Q: What is the starting design, and how does it sit? The target is an RNA pseudouridylate synthase from Gracilibacillus halophilus, possibly a single domain of it.

Target sequence: MLIAKHRLSHSILFQDQQVGRIHRSYFACISGHMAQTQGTIDEPIGRKPGSIIERQVHVDGKCAVTDYHVIKQEEKYSFVEVKLRTGRTHQIRVHFAYIGHPLLGDDLYGDDQTLMNRHALHCYDLSFVHPLTGEEMTFSQPLPADMRKFL

Starting minibinder: MRRRRRRRRRREEEEEMALASFALLFVHWRDTGDEEAFKEMIGMLRRSSSPEGKEGIKILLELKAKPDDFDDEKMDKYFLRAFAILEKILKR

This is the structural model for those sequences.
Amino acid sequence: MLIAKHRLSHSILFQDQQVGRIHRSYFACISGHMAQTQGTIDEPIGRKPGSIIERQVHVDGKCAVTDYHVIKQEEKYSFVEVKLRTGRTHQIRVHFAYIGHPLLGDDLYGDDQTLMNRHALHCYDLSFVHPLTGEEMTFSQPLPADMRKFL
Amino acid sequence: MRRRRRRRRRREEEEEMALASFALLFVHWRDTGDEEAFKEMIGMLRRSSSPEGKEGIKILLELKAKPDDFDDEKMDKYFLRAFAILEKILKR
């Protein structure tokens, strides 16, 4: 995988508010057809009782907020861009499963691996303010081959 | 002079690529639990004579040992400390 570093001089309007935080942008392939082409999933996430690894939406969970917009829709899947306001364990996987659109290939929160054999999630952009210099840092990577076929 | 400028630019590019790799490995490890990504981050911080590297490794080991004790903000801050440590190591 080719890792490319570049600086985005304008992509982050909120640098002062975001000091000490990492911002991640993802592509995901979710099952089915989305009724809304953009939206926000604001549902708290906690541990699933009796499970070491599973998480769930739960009223007593920790705040979890996921923004999305649909790039492309097909009959059996949608290709979406996802931006996180929070980063709870498995947040994207749990939130999309909660709204009825689990990630393709997700063996924990979905049950259909016919189109892909791993959960279809990829961080394509990572940015933060350098903790010592205050410089904007941005790191990007291309979409992997097993996900490019869905775009 | 031209050779010196070329070596400095190449070293800076290698340092930038290493920092990019470290940041992307962290996100991958956080998203998936991939142990090889974690080991690679540890290896990047491991310099036999570097007290800074040992501090960075301690930070990552704390994150891994007690993930439920860290909210997102604390996770991000710990990563950023480890990132700054790696940068310092690379620039020596």

A: All structures and binding outcomes here are computational predictions, not assay results. The binder's first helix lays A20, A23, L24 and V27 against target strands bearing R24, L126 and F139. Its fourth helix sets F79, L80 and F83 against target F128, while binder D68, D72 and D76 pair with target arginines. Each variant is built on the working design, the best so far, and compared with it.

Q: Should the replacements V27→E and A84→V be avoided?

A: No, they boost predicted binding, and this variant becomes the working design. E27 gives up valine's contact with target C123 but still lies against target L126 and R24, now forming a salt bridge with the arginine. In the fourth helix, V84 adds target P131 to alanine's contact with L132. Either gain could be responsible.

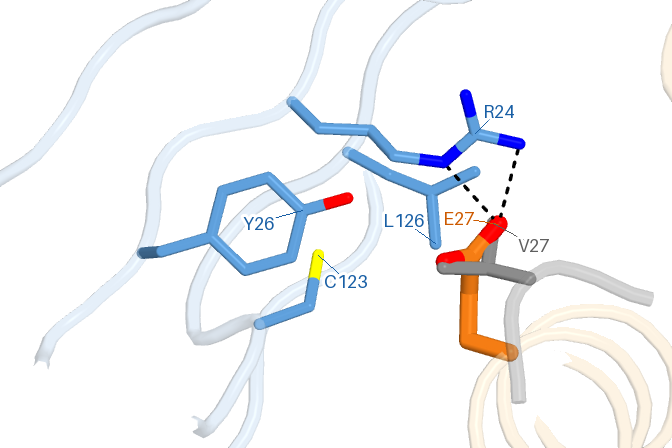
V27→E beside target R24, Y26, C123 and L126, with the old side chain gray, the new one orange and target residues blue. Dashes in these pictures mark polar contacts in a single prediction; the discussion ignores those that don't recur across predictions.

Q: Claim: the variant with R30→Y and F83→A binds about as well as the working design. True or false?

A: False; it is predicted to bind far worse. Y30 trades arginine's contacts with target R24 and Y26 for a hydrogen bond to the backbone of target G87. A83 cannot reach target F128, M137 and F139, which the phenylalanine ring lay against. Emptying that hydrophobic patch is the likelier cause, though neither replacement is tested alone.

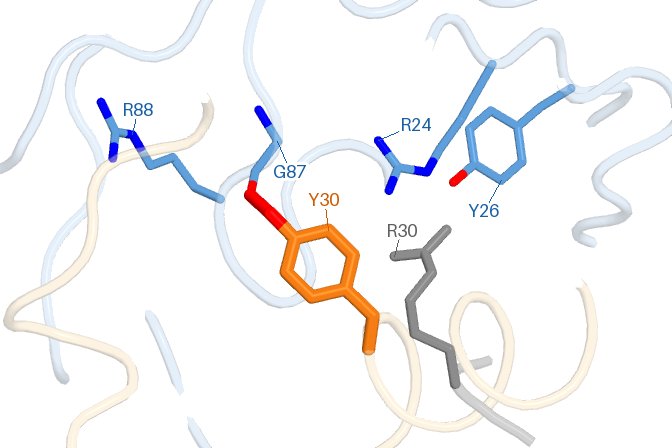
R30→Y with target R24, Y26, G87 and R88.

Q: Are R8→G, D76→M and L80→F harmful or helpful to the complex?

A: Neither; the prediction is roughly neutral, so they are not kept. Binder position 8 has no lasting contact either way. M76 stays against target I22 but loses the salt bridge to target R24. The larger F80 keeps target F128 and exchanges G20 for Q18, I22 and P131 as the binder shifts. Extra packing may offset the lost charge pair.

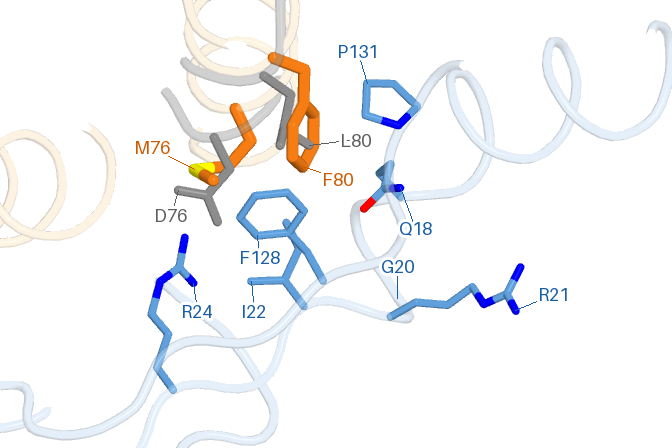
L80→F and D76→M with target Q18, I22, R24, F128 and P131.

Q: Would A23→L, E27→I and L80→E make the binder bind any differently?

A: Yes, far more weakly in the prediction, with no reliable placement from which to read new contacts. Judging from the old ones, L23 may crowd target F139, I27 cannot pair with target R24, and E80 would put a charge against the nonpolar ring of target F128.

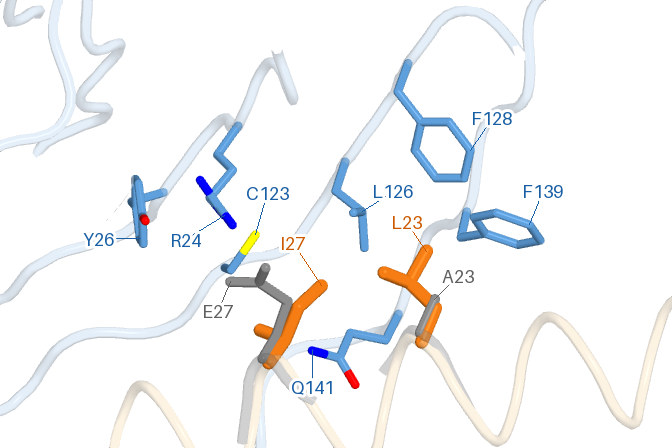
E27→I and A23→L laid onto the earlier design's pose, near target R24, L126 and F139.

Q: Should E27→N and R30→N be avoided?

A: Not necessarily; they are predicted to be neutral, and the working design stays. N27 swaps the salt bridge to target R24 for a hydrogen bond and touches target C123 and L126. N30 loses arginine's bond to target Y26 but also removes a positive charge near target R24. A neutral polar partner for that arginine seems adequate in this combination.

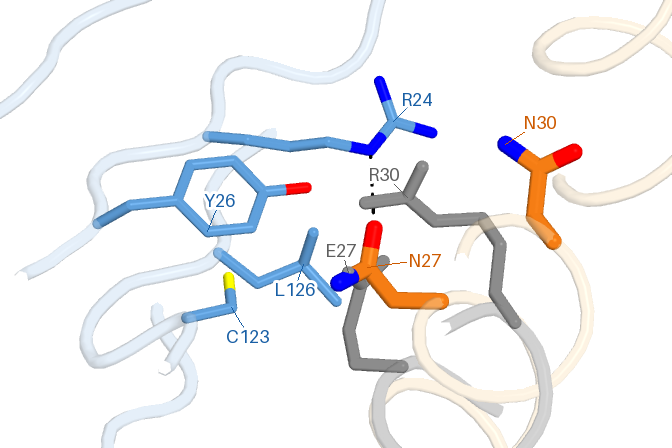
E27→N and R30→N with target R24, Y26, C123 and L126.

Q: Claim: D76→E with K77→N leaves binding about the same. True or false?

A: False; predicted binding is worse. E76 keeps both the packing on target I22 and the salt bridge to target R24, and K77 only grazed target V19 and G20 before N77 lost touch. Binder R30 and L80 change partners somewhat, but the contacts do not clearly explain the drop.

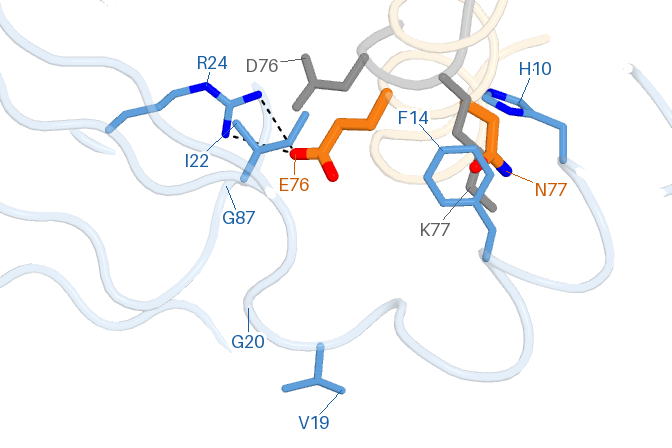
D76→E and K77→N with target V19, G20, I22 and R24.

Q: Are F70→L, L80→V and V84→E harmful or helpful?

A: Very harmful, by prediction. Binder loop position 70 has no steady partner before or after. The binder shifts, and the shorter V80 leaves target G20 and F128, touching only P131. E84 keeps valine's neighbours, target P131 and L132, but brings a charge to them. Poorer hydrophobic packing along the fourth helix is a plausible cause.

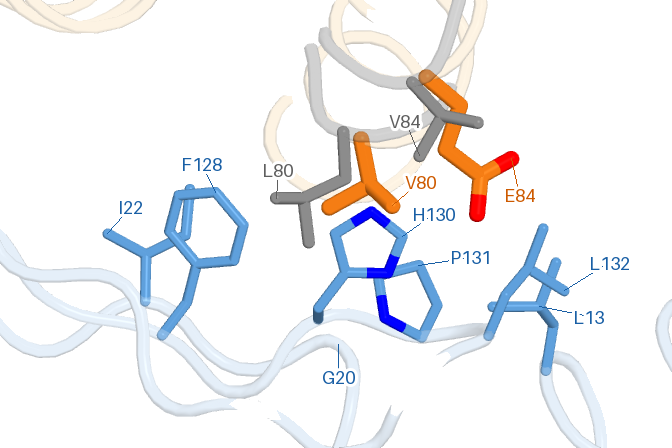
L80→V and V84→E with target G20, F128, P131 and L132.

Q: Would A20→G, L80→F and E87→D change how it binds?

A: Yes, it is predicted to bind more strongly, and this becomes the working design. F80 keeps leucine's contacts with target G20 and F128 and adds I22 and P131. Binder G20 pulls back from target F139, and D87 keeps the hydrogen bond to target H130 with less packing. In the loop, binder D69 gains a salt bridge to target R47, and F70 a backbone hydrogen bond to target T89. The ring's wider coverage may help, but L80→F also appeared in a neutral variant, so it cannot take sole credit.

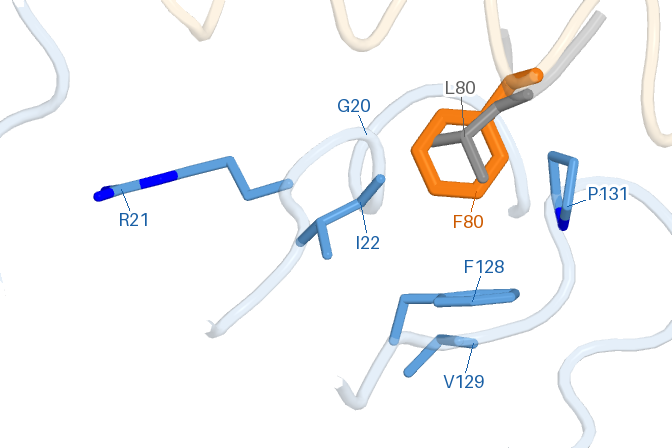
L80→F with target G20, I22, F128 and P131.

Q: Should R30→I and D31→A be avoided?

A: As a pair, yes; predicted binding drops. I30 removes the like charge near target R24 but finds no partner. A31 rests on target Y26, and the backbone hydrogen bond to target H119 goes. The binder shifts, losing the salt bridges from its D69 and D72 to target R47 and R24. Which of these changes costs most is unclear.

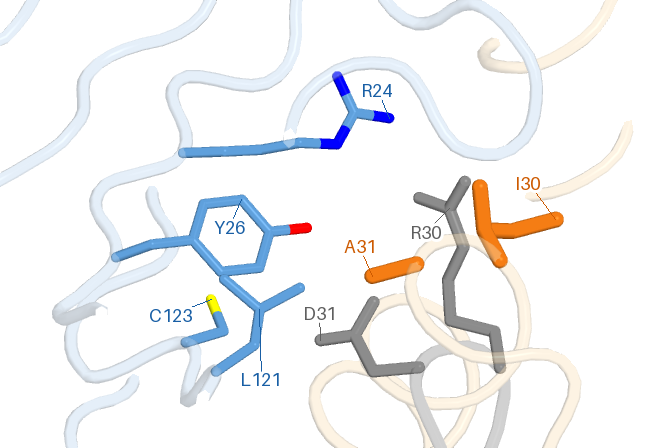
D31→A and R30→I with target R24, Y26, L121 and C123.

Q: Claim: the variant with P67→V and F70→G binds about as well as the working design. True or false?

A: True, about equally in the prediction, so it is not adopted. Both sit in the binder's loop. P67 only brushed target I52, F70 had a backbone hydrogen bond to target T89, and neither new residue holds a contact. Binder D69 also loses target R47, suggesting these loop contacts contribute little.

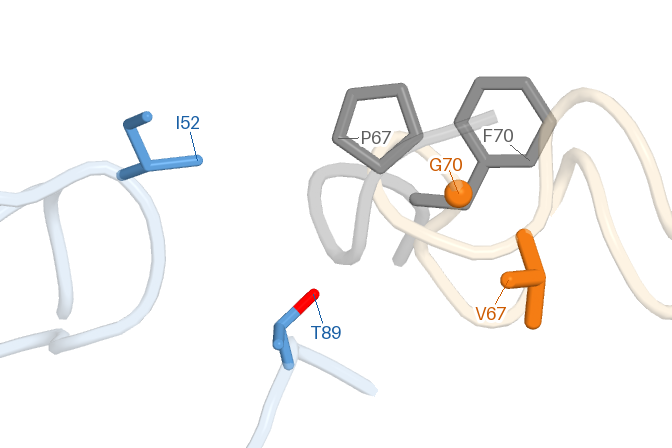
F70→G and P67→V with target I52 and T89.

Q: Are D72→S and D76→A harmful or helpful?

A: Harmful, the prediction says. Both aspartates in the fourth helix formed salt bridges with target R24, and they hydrogen-bonded to the backbone of target G87 and I22 respectively. In the shifted complex, S72 merely rests on G87 and A76 hardly reaches I22. Removing both acids probably leaves this arginine-rich area poorly matched.

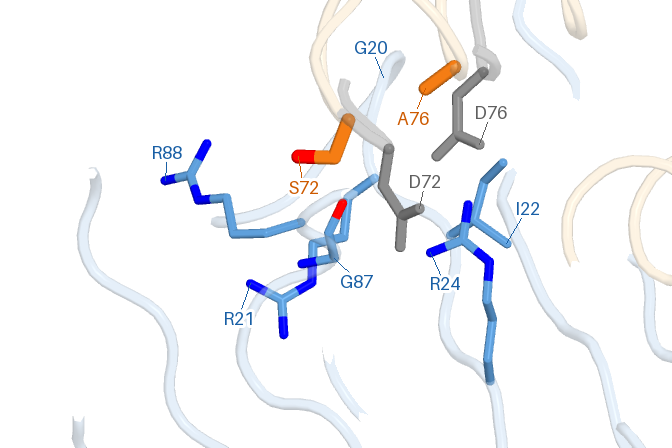
D76→A and D72→S with target I22, R24, G87 and R88.

Q: Would L24→I and D68→G alter binding?

A: No, predicted binding is essentially unchanged, and the working design stands. I24 keeps target Q141 but loses leucine's packing on target L126 and F139. G68 loses a backbone hydrogen bond to target R55, which pairs with binder D69 instead. Either the lost contacts are minor or the new ones compensate.

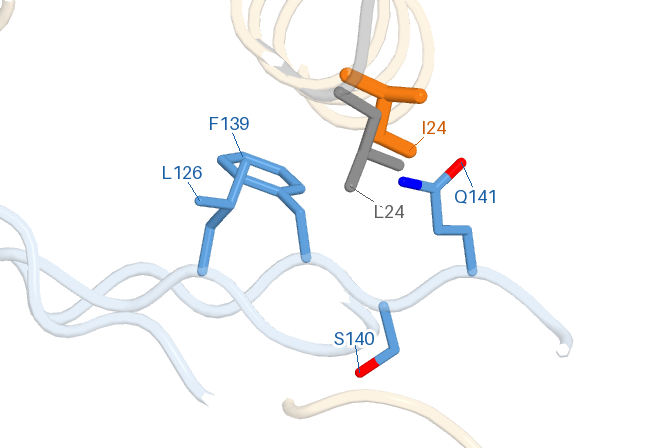
L24→I with target L126, F139, S140 and Q141.

Q: Should G20→S, F83→T and D87→Q be avoided?

A: Together, yes; predicted binding falls sharply and the binder shifts. S20 gains packing on target F139, and Q87 hydrogen-bonds to target E135 in place of H130. T83 bonds to target H130 but gives up the ring's packing against target F128, H130 and M137. As with F83→A, a large loss accompanies removal of this ring, suggesting it is an anchor.

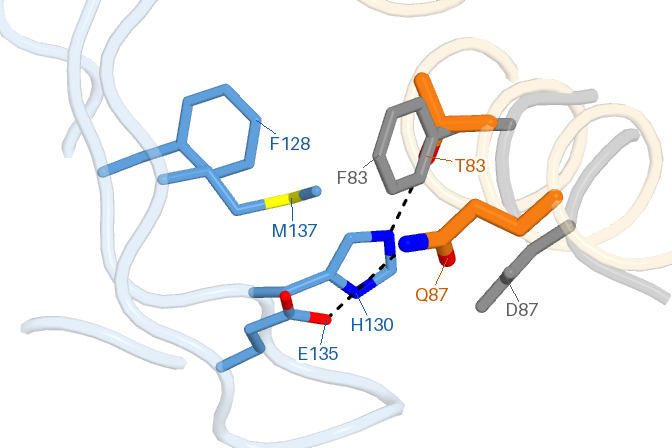
F83→T and D87→Q with target F128, H130, E135 and M137.

Q: Claim: G20→W, E27→D and F79→M leave binding about the same. True or false?

A: False; the variant is predicted to bind far worse. Where glycine scarcely met target F139, W20 spreads over target D125, L126 and F139 through Q141, and the binder shifts. D27 keeps the salt bridge to target R24 but loses its packing, while M79 keeps target I22 but loses F128. Tryptophan's bulk may displace the helix, though either packing loss could also matter.

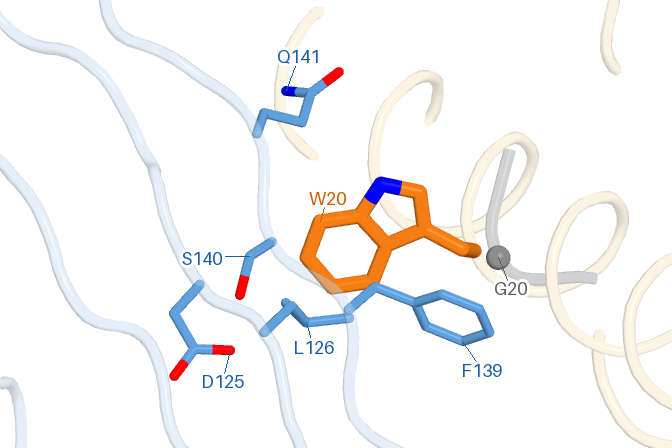
G20→W with target D125, L126, F139, S140 and Q141.

Q: Are D68→E and D76→E harmful or helpful?

A: Neither; they are computed to be roughly neutral and are not kept. E68 loses the backbone hydrogen bond to target R55. E76 still lies against target I22 but no longer bonds to its backbone or pairs with target R24. As the binder shifts, its E27 and D31 gain hydrogen bonds to target Y26, which may compensate.

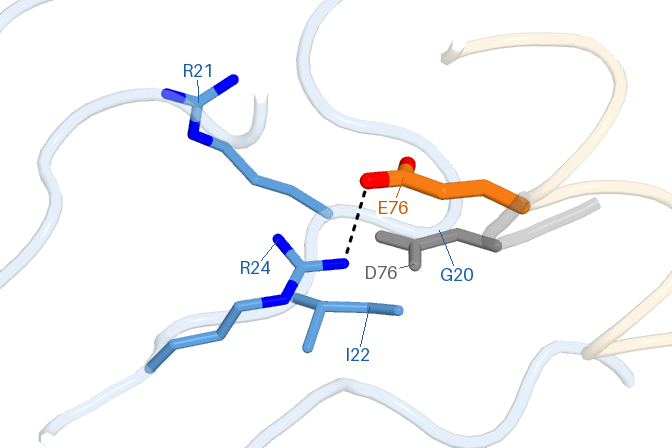
D76→E with target G20, R21, I22 and R24.

Q: Would D31→A and D76→E make any difference to binding?

A: Essentially none is predicted, and the working design stays. A31 again trades the bond to target H119 for packing on target Y26, and E76 keeps only its packing on target I22. Both appeared in weaker variants earlier, which hints that R30→I and K77→N, or those particular combinations, caused the drops.

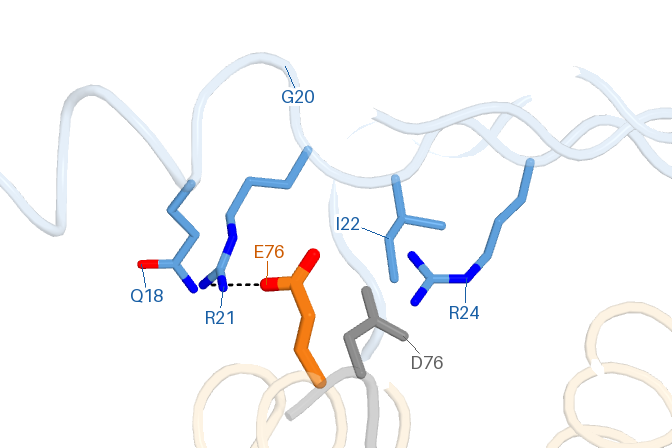
D76→E with target Q18, G20, R21, I22 and R24.

Q: Which design is best overall?

A: The one carrying V27→E and A84→V, followed by A20→G, L80→F and E87→D. It is predicted to bind better than the start, with a confidently modelled interface.

Final sequence: MRRRRRRRRRREEEEEMALGSFALLFEHWRDTGDEEAFKEMIGMLRRSSSPEGKEGIKILLELKAKPDDFDDEKMDKYFFRAFVILDKILKR

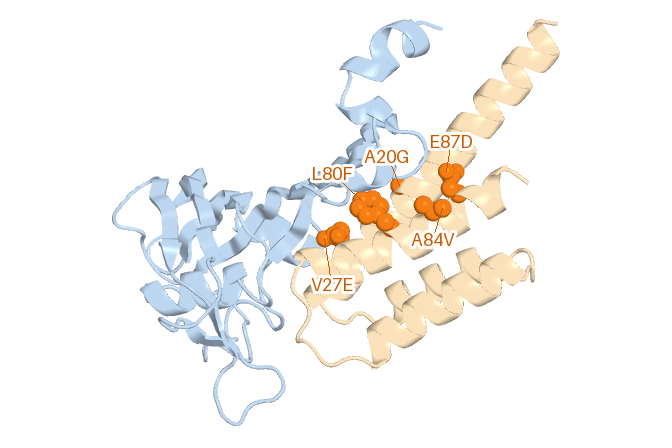
The final complex, with the target pale blue, the binder pale orange and side chains that differ from the start as orange spheres.

Q: What does this target want from a binder?

A: The predictions favor large hydrophobic side chains around target F128: phenylalanine at binder 79 and 83, and phenylalanine or leucine at 80. Beside them, valine at binder 84 suits target P131 and L132, and an acid at 87 hydrogen-bonds to target H130. Around target R24 they favor acids at binder 27, 72 and 76, although asparagine at 27 is tolerated, as is losing the salt bridge from 76. Binder 20 and 23, facing target F139, appear best kept small, while loop positions 67, 68 and 70 are forgiving.

Since every variant combines replacements, the warnings are inferences: avoid shrinking binder 80 or 83, placing charge at 80 or 84, adding bulk at 20 or 23, and removing the acids at 72 and 76 together.